Interviewer: The target is a PqqD family protein from Eubacteriales.

Target sequence: MRTNKDFVKRNIGGENILVAVGDASQIFNGMISLNTVASFIWDNVDECGDVDKLVKRVLETFEIDEETARKDVEGFTGEFMQLGMIIEN

Starting nanobody, numbered sequentially along the chain: QVQLVESGGALVQPGGSLRLSCAASGFTVTTGYMRWYRQAPGKEREWVAGMIASLGSISYEDSVKGRFTISRDDARNTVYLQMNSLKPEDTAVYYCNVYRGRQYWGQGTQVTVSS

A model of the two together, with the target as the first chain:
């Protein structure tokens, strides 16, 4: 999996935001807020490439158990993919 | 099959309030990109508000910020648009929409703000 380059992450006023550009701007209006965990997952998708590596990276960074980390990674990557923000290789 | 059914459109006086409902079926409103659009007579359809519940993301068009609130009821699988401090320029057909790989539209509900 990899990030769709039609979505660009910015930090505005201390808040992490995805901004749709190109063709994605025809679908997505306004700014897309990301919480801390979703923002971290977004930043690591391209380097990790899969759920198992993302889960490992989350566990190294956050004080949460593996079950919670996997649920969050699967939930966020699944929704990102449904919205076209993440693409399968 | 994805379906969206709007309700709650009415005639209201300027300064009044109205709550629109969008009952969804075929998916859960906690997924996808839920949106409200409106179309005034002779104008193009314009985006009003949006919610990506799974990301905790809510956004509004500038002219409605502070007056309109998008929300949801997960038990009823319904999205709402609370409209306060209504103005004649808010008069339009209001449409519910979801993006889930493609767009799906409701039939619309008429809101008329009459002086």
């Amino acid at each position: 999996m990899r990030t769709n380059k039609d979505f660009v992450k910015r930090n505005i006023g201390g808040e992490n935001i995805l901004v749709a550009v190109g063709d994605a701007s025809q679908i997505f209006n306004g700014m897309i807020s990301l919480n801390t965990v979703a923002s971290f997952i977004w930043d690591n998708v391209d380097e990790c490439g899969d759920v198992d590596k993302l889960v490992k990276r989350v566990l190294e960074t956050f004080e949460i158990d593996e079950e919670t980390a996997r649920k969050d990674v699967e939930g966020f990557t699944g929704e990102f993919m449904q919205l076209g923000m993440i693409i399968e290789n | 099959q994805v379906q969206l059914v709007e309700s709650g459109g009415a005639l209201v006086q300027p300064g009044g309030s109205l709550r629109l409902s969008c009952a969804a079926s075929g998916f859960t409103v906690t997924t996808g990109y839920m949106r409200w659009y409106r179309q005034a007579p002779g104008k193009e359809r314009e985006w009003v508000a949006g919610m990506i519940a799974s990301l905790g993301s809510i956004s509004y068009e500038d002219s409605v910020k502070g007056r309109f609130t998008i929300s949801r009821d997960d038990a009823r699988n319904t999205v709402y648009l609370q409209m306060n401090s209504l103005k004649p320029e808010d008069t339009a057909v209001y449409y519910c929409n979801v993006y889930r790989g493609r767009q799906y539209w409701g039939q619309g509900t008429q809101v008329t703000v009459s002086s």

Designer: All the structures are computed, and every effect on binding is a judgment from the modelled interface rather than a measurement.

Interviewer: The first trial changes R to T at position 35, in CDR1, and R to G at position 100, in CDR3. What happens?

Designer: This is expected to be a stronger binder, and it becomes the parent. T35 gives up the arginine's hydrogen bond to the backbone of target I27, while position 100 only grazes target Q82 either way. Binder Y33 now rests against target I27, and W47 against target G30. Removing bulk may let these aromatic residues settle closer, but neither mutation can be credited alone.

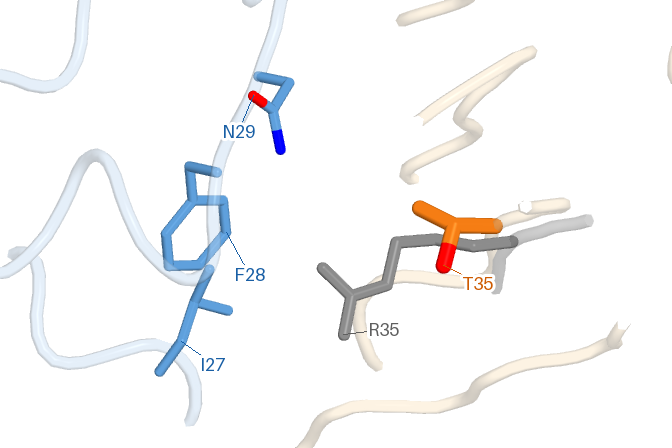
R to T at position 35 near target I27, F28 and N29, with the old side chain gray, the new one orange and target residues blue. Throughout, dashed lines are the polar contacts of just the one model drawn; the text counts only contacts that most of the models share.

Interviewer: What about S to R at position 54, in CDR2?

Designer: The prediction is a stronger binder, so this is the new parent. Serine contacted only target E79. Arginine lies along the target helix at G75, F76 and E79, hydrogen-bonds to the backbone of K71 and forms a salt bridge with D72. Binder T31 and G32 also gain hydrogen bonds to target Q82. A long, positive side chain seems to suit this acidic helix.

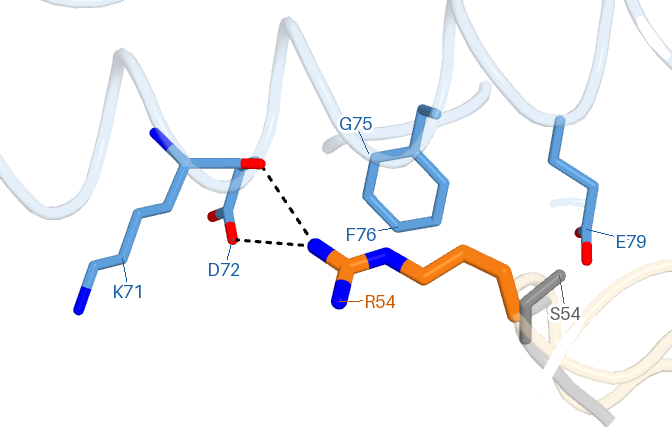
S to R at position 54, with target K71, D72, G75, F76 and E79.

Interviewer: And L to F at position 55, next door?

Designer: That is expected to bind more weakly, and the parent stays. Leucine touched target L34, F76 and F80, with a backbone hydrogen bond to E79. Phenylalanine lies against F76, E79 and F80 but loses L34 and that bond. The CDR1 bonds to target Q82 also go, suggesting the larger ring fits awkwardly in this setting.

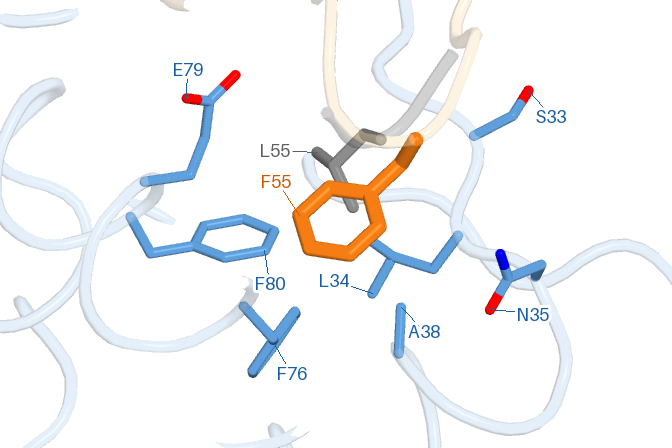
L to F at position 55, with target L34, F76, E79 and F80.

Interviewer: Suppose L to F at position 55 comes with S to N at position 59, also in CDR2?

Designer: Expect a much weaker binder than the parent. Serine barely reached the target loop, whereas N59 touches target M31 and hydrogen-bonds to its backbone. However, F55 keeps only target F76, and the CDR1 bonds to Q82 again disappear. Since this fares worse than F55 alone, the asparagine seems to add a cost despite its new bond.

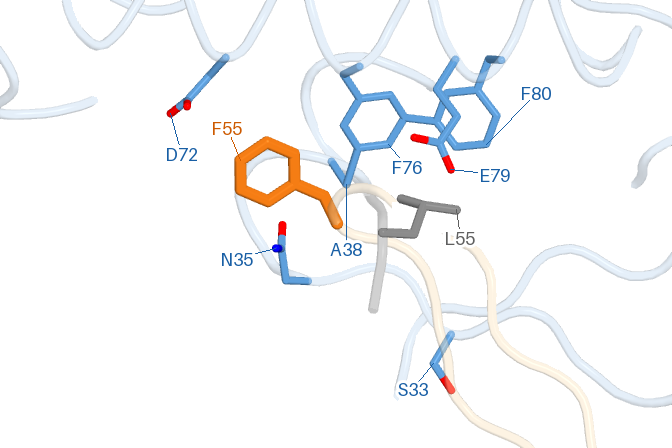
L to F at position 55 in the double mutant, with target F76, E79 and F80.

Interviewer: How about G to S at position 32, in CDR1, with S to R at position 57, in CDR2?

Designer: The pair is expected to bind far more weakly and is dropped. In the parent, the backbone of binder G32 bonds to target Q82, while S57 nestles against target I32 and S33, bonding to the latter's backbone. The variant cannot be placed reliably, so there are no new contacts to read. Either enlargement could crowd the interface.

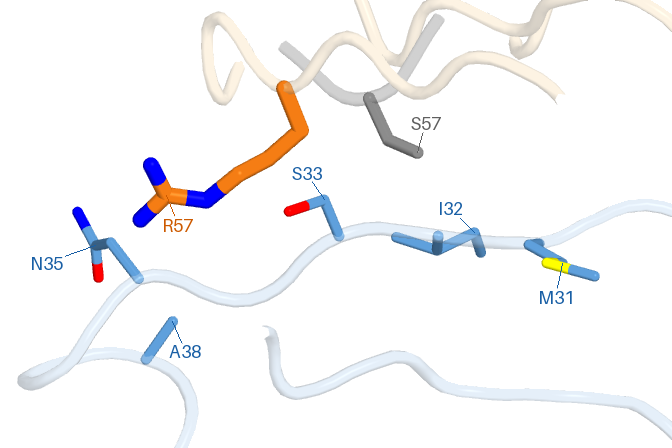
S to R at position 57, with target M31, I32 and S33.

Interviewer: What does S to D at position 57 do alone?

Designer: It gives a much weaker predicted binder, with no dependable placement. Serine's hydroxyl can donate a hydrogen bond to the backbone of target S33. Aspartate normally cannot, and it brings a charge close to the loop, which may explain the loss.

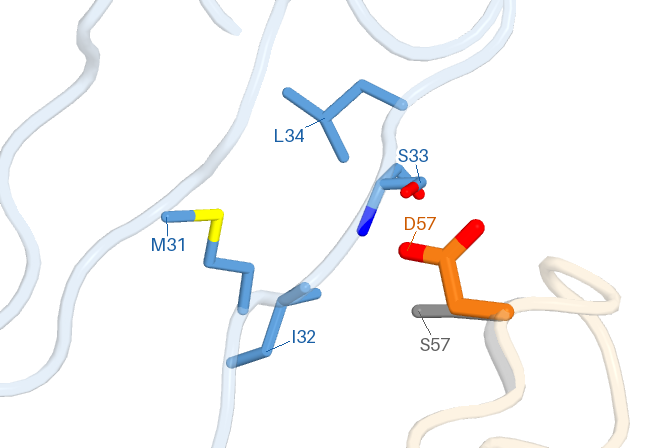
S to D at position 57, laid onto the parent's pose, with target M31, I32, S33 and L34.

Interviewer: Next is G to H at position 32 with L to R at position 55.

Designer: A far weaker binder is expected, and its position on the target is uncertain. Histidine adds bulk where glycine's backbone met target Q82, and arginine puts a charge where leucine met the hydrophobic L34, F76 and F80. Either could be responsible.

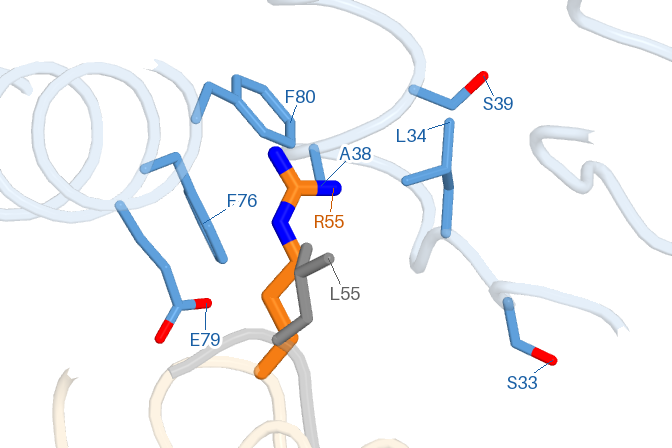
L to R at position 55, laid onto the parent's pose, with target L34, F76, E79 and F80.

Interviewer: And L to S at position 55, by itself?

Designer: This too is expected to bind much more weakly, without a trustworthy pose, so the parent is unchanged. Serine is probably too small and polar to cover the patch that leucine occupied on target L34, F76 and F80.

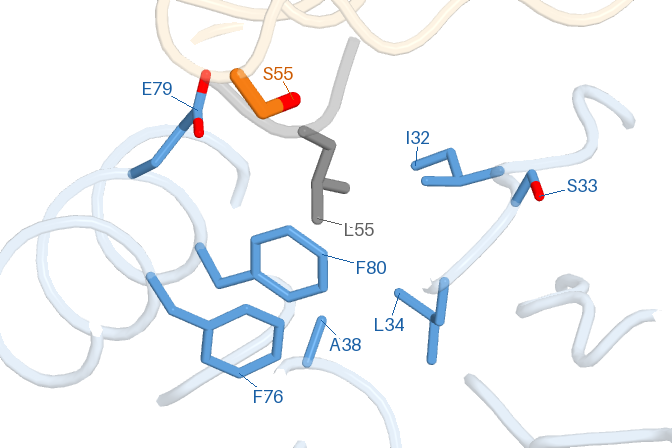
L to S at position 55, with target L34, F76 and F80.

Interviewer: What if L to F at position 55 is paired with G to R at position 100?

Designer: Together they make a stronger predicted binder, which takes over as parent. F55 now sits among target I32, L34, A38, F76, E79, F80, L83 and M85, and its backbone bonds to target N35. Where glycine hardly touched target Q82, the restored R100 leans on it and forms a hydrogen bond, while the CDR1 bonds to Q82 go. Binder R54 now bonds to target N35 and G75, without its D72 salt bridge.

Phenylalanine alone was unfavorable, so its fit apparently depends on R100. No trial adds that arginine alone, which leaves their shares unresolved.

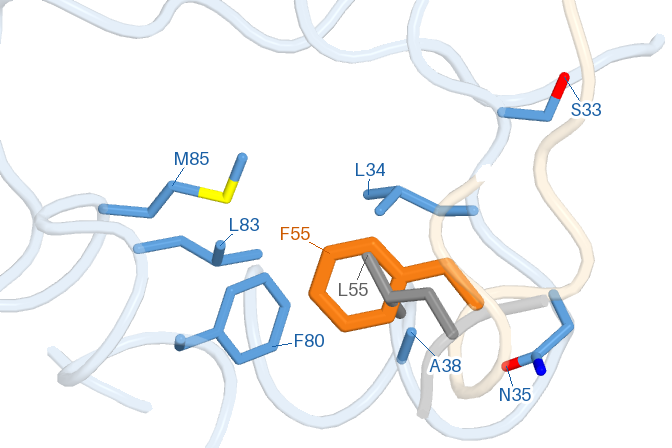
L to F at position 55, with target L34, N35, A38, F80, L83 and M85.

Interviewer: From that parent, what about T to L at position 31 and G to R at position 32?

Designer: The expectation is a much weaker binder, with no reliable pose. Binder T31 only brushed target E79 and Q82, but the backbone of G32 bonded to E79. Larger side chains may obstruct that close approach to the helix.

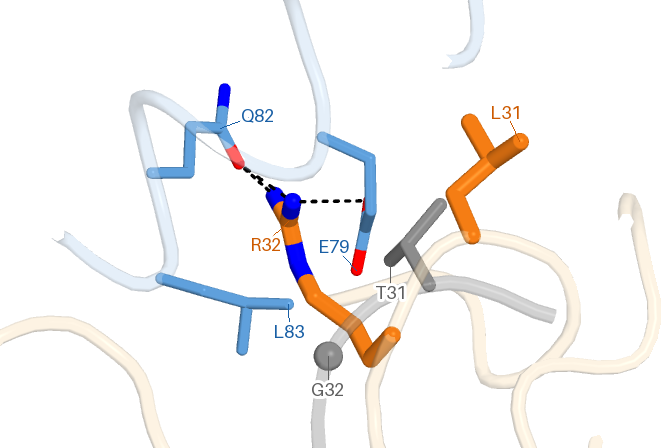
T to L at position 31 and G to R at position 32, with target E79, Q82 and L83.

Interviewer: Then G to D at position 32, with S to Q at position 57?

Designer: Predicted binding is far weaker, and no convincing complex emerges. Aspartate would put a negative charge near target E79, while glutamine may be too long to reproduce serine's bond to target S33. The trial cannot separate these possibilities.

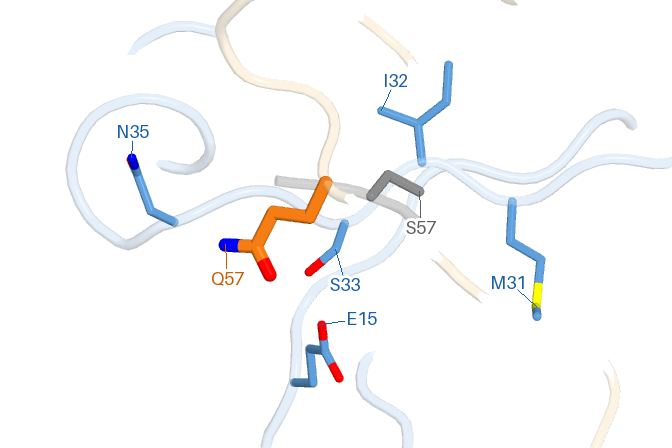
S to Q at position 57, with target M31, I32, S33 and N35.

Interviewer: How does T to A at position 30, in CDR1, fare with S to R at position 57?

Designer: It is expected to be a much weaker binder, again of uncertain placement. Binder T30 had only a glancing contact with target E79, whereas S57 bonded to target S33. That makes the arginine the likelier cause, though it isn't isolated.

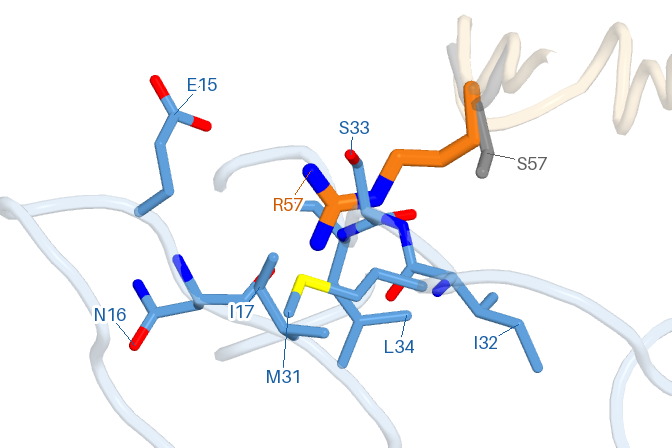
S to R at position 57, laid onto the parent's pose, with target M31, I32, S33 and L34.

Interviewer: And T to N at position 31, with G to Q at position 101, in CDR3?

Designer: That variant should bind far more weakly, by prediction, and has no settled pose. T31 was peripheral, but binder G101 made a backbone-to-backbone hydrogen bond with target Q82. That bond may rely on glycine's flexibility, although the asparagine could also contribute.

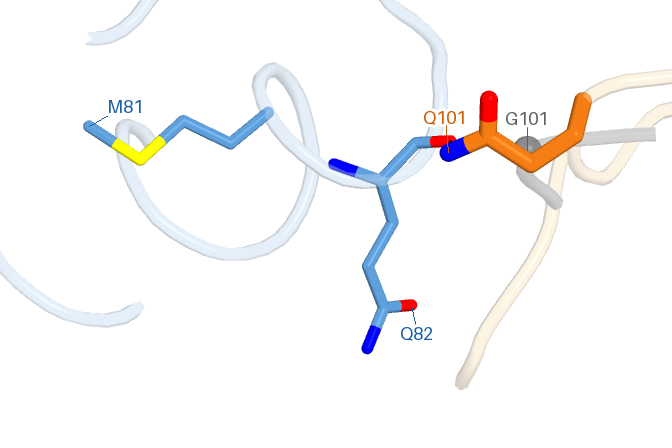
G to Q at position 101, with target M81 and Q82.

Interviewer: What about F to L at position 55, with Y to F at position 99, in CDR3?

Designer: A much weaker binder is predicted, so the parent stands. Leucine reaches only target F76, E79 and F80, and the bonds from binder positions 54 and 55 to target N35 vanish. Y99 lay against target I27, F28 and L83; without the hydroxyl, the ring meets F7, F28 and M85 instead. Both sites rearrange, so neither takes sole blame.

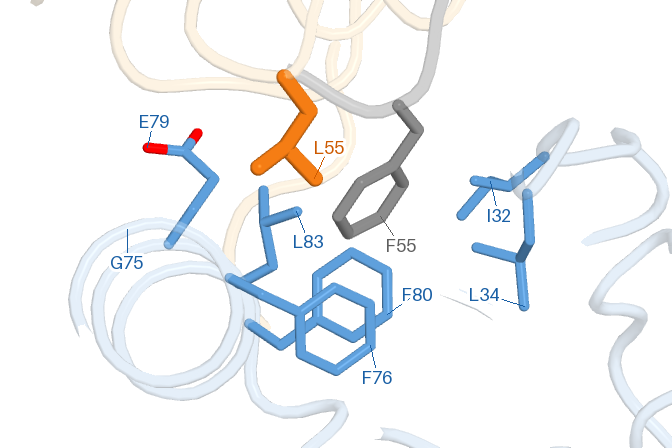
F to L at position 55, with target I32, L34, F76, E79, F80 and L83.

Interviewer: What happens with R to E at position 54?

Designer: It is expected to bind much more weakly and cannot be placed with confidence. Arginine ran along target G75, F76 and E79. Glutamate is shorter and negative, so repulsion from target E79 and nearby D72 is a plausible reason.

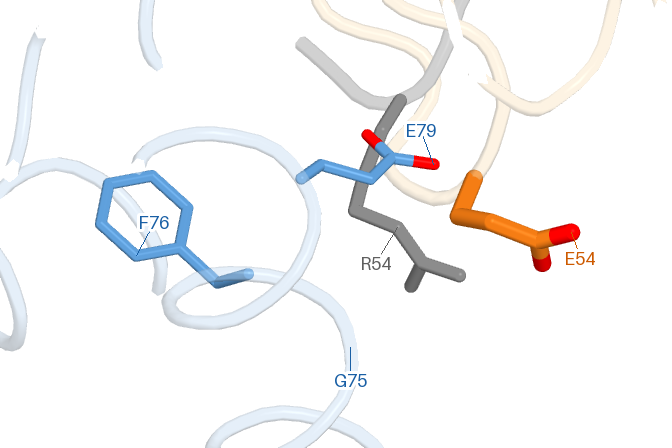
R to E at position 54, with target G75, F76 and E79.

Interviewer: And R to Y at position 54, with F to H at position 55?

Designer: The result is a far weaker predicted binder. Tyrosine still covers target G75, F76 and E79, and bonds to the backbone of K71. Histidine bonds to the backbone of target S33, but keeps only L34 and F80 from phenylalanine's broad packing. The bonds to target N35 go, as do those from binder Y33 to target N29 and G101 to Q82. The new polar contacts apparently cannot compensate.

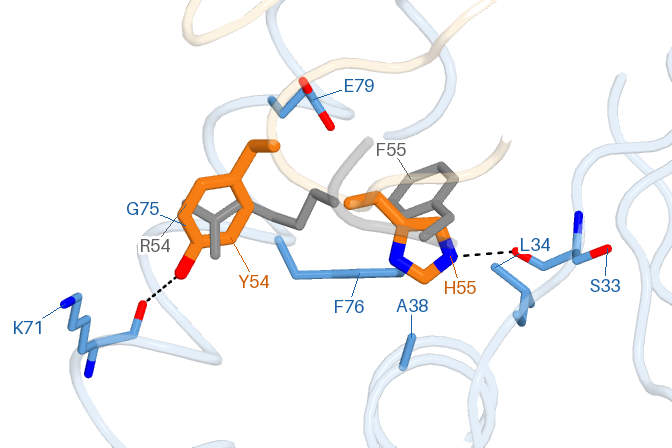
R to Y at position 54 and F to H at position 55, with target S33, L34, K71, G75, F76 and E79.

Interviewer: How about G to A at position 32, with Y to R at position 99?

Designer: This is expected to be a much weaker binder and is not kept. Alanine loses glycine's backbone bond to target E79. R99 touches target Q82 and L83 but abandons I27 and F28. The nanobody shifts, and although binder Y33 finds new partners, both it and Y37 lose their bonds to target N29. Either mutation might drive the shift.

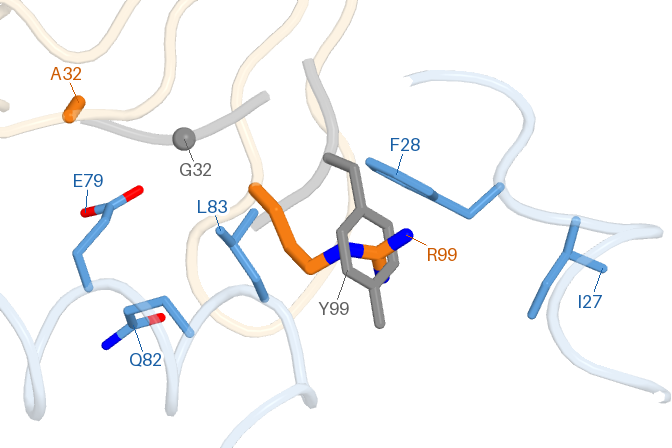
G to A at position 32 and Y to R at position 99, with target I27, F28, E79, Q82 and L83.

Interviewer: Which design comes out best overall?

Designer: The parent from the ninth trial, which has a confidently modelled interface and is expected to be a much stronger binder than the start. It carries R to T at position 35, S to R at position 54 and L to F at position 55, with position 100 back to arginine.

Final sequence: QVQLVESGGALVQPGGSLRLSCAASGFTVTTGYMTWYRQAPGKEREWVAGMIARFGSISYEDSVKGRFTISRDDARNTVYLQMNSLKPEDTAVYYCNVYRGRQYWGQGTQVTVSS

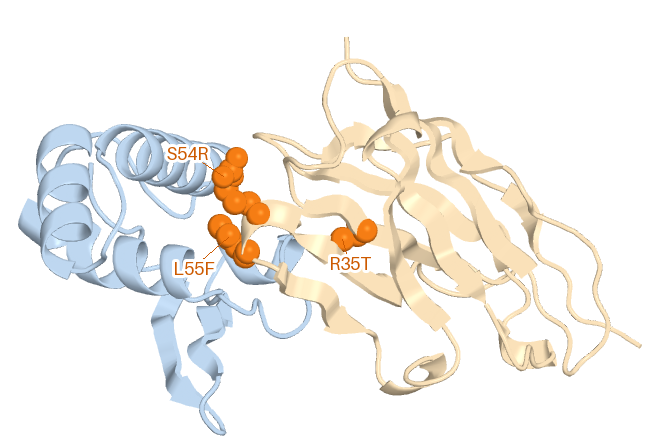
The whole final complex, with the target pale blue, the binder pale orange and side chains that differ from the start as orange spheres.

Interviewer: So what does this target want from a binder?

Designer: The predictions favor a large hydrophobic residue at binder position 55, between the target's loop and helices. Phenylalanine does best when accompanied by R100, which engages target Q82. They also favor arginine at 54 along the acidic helix, and serine at 57 against the backbone of target S33.

Around that core, binder Y33, Y37, W47 and Y99 hold the target's stretch from I27 to G30, and I52 meets target L83. Glycines at binder positions 32 and 101 let the backbone bond to target E79 and Q82, and seem worth keeping, though they were only changed alongside other residues.

The predictions argue against negative charge at 54 or 57, a small polar residue at 55 and, less conclusively, bulk at 32 or 57. They also caution against trading broad hydrophobic packing for an extra hydrogen bond.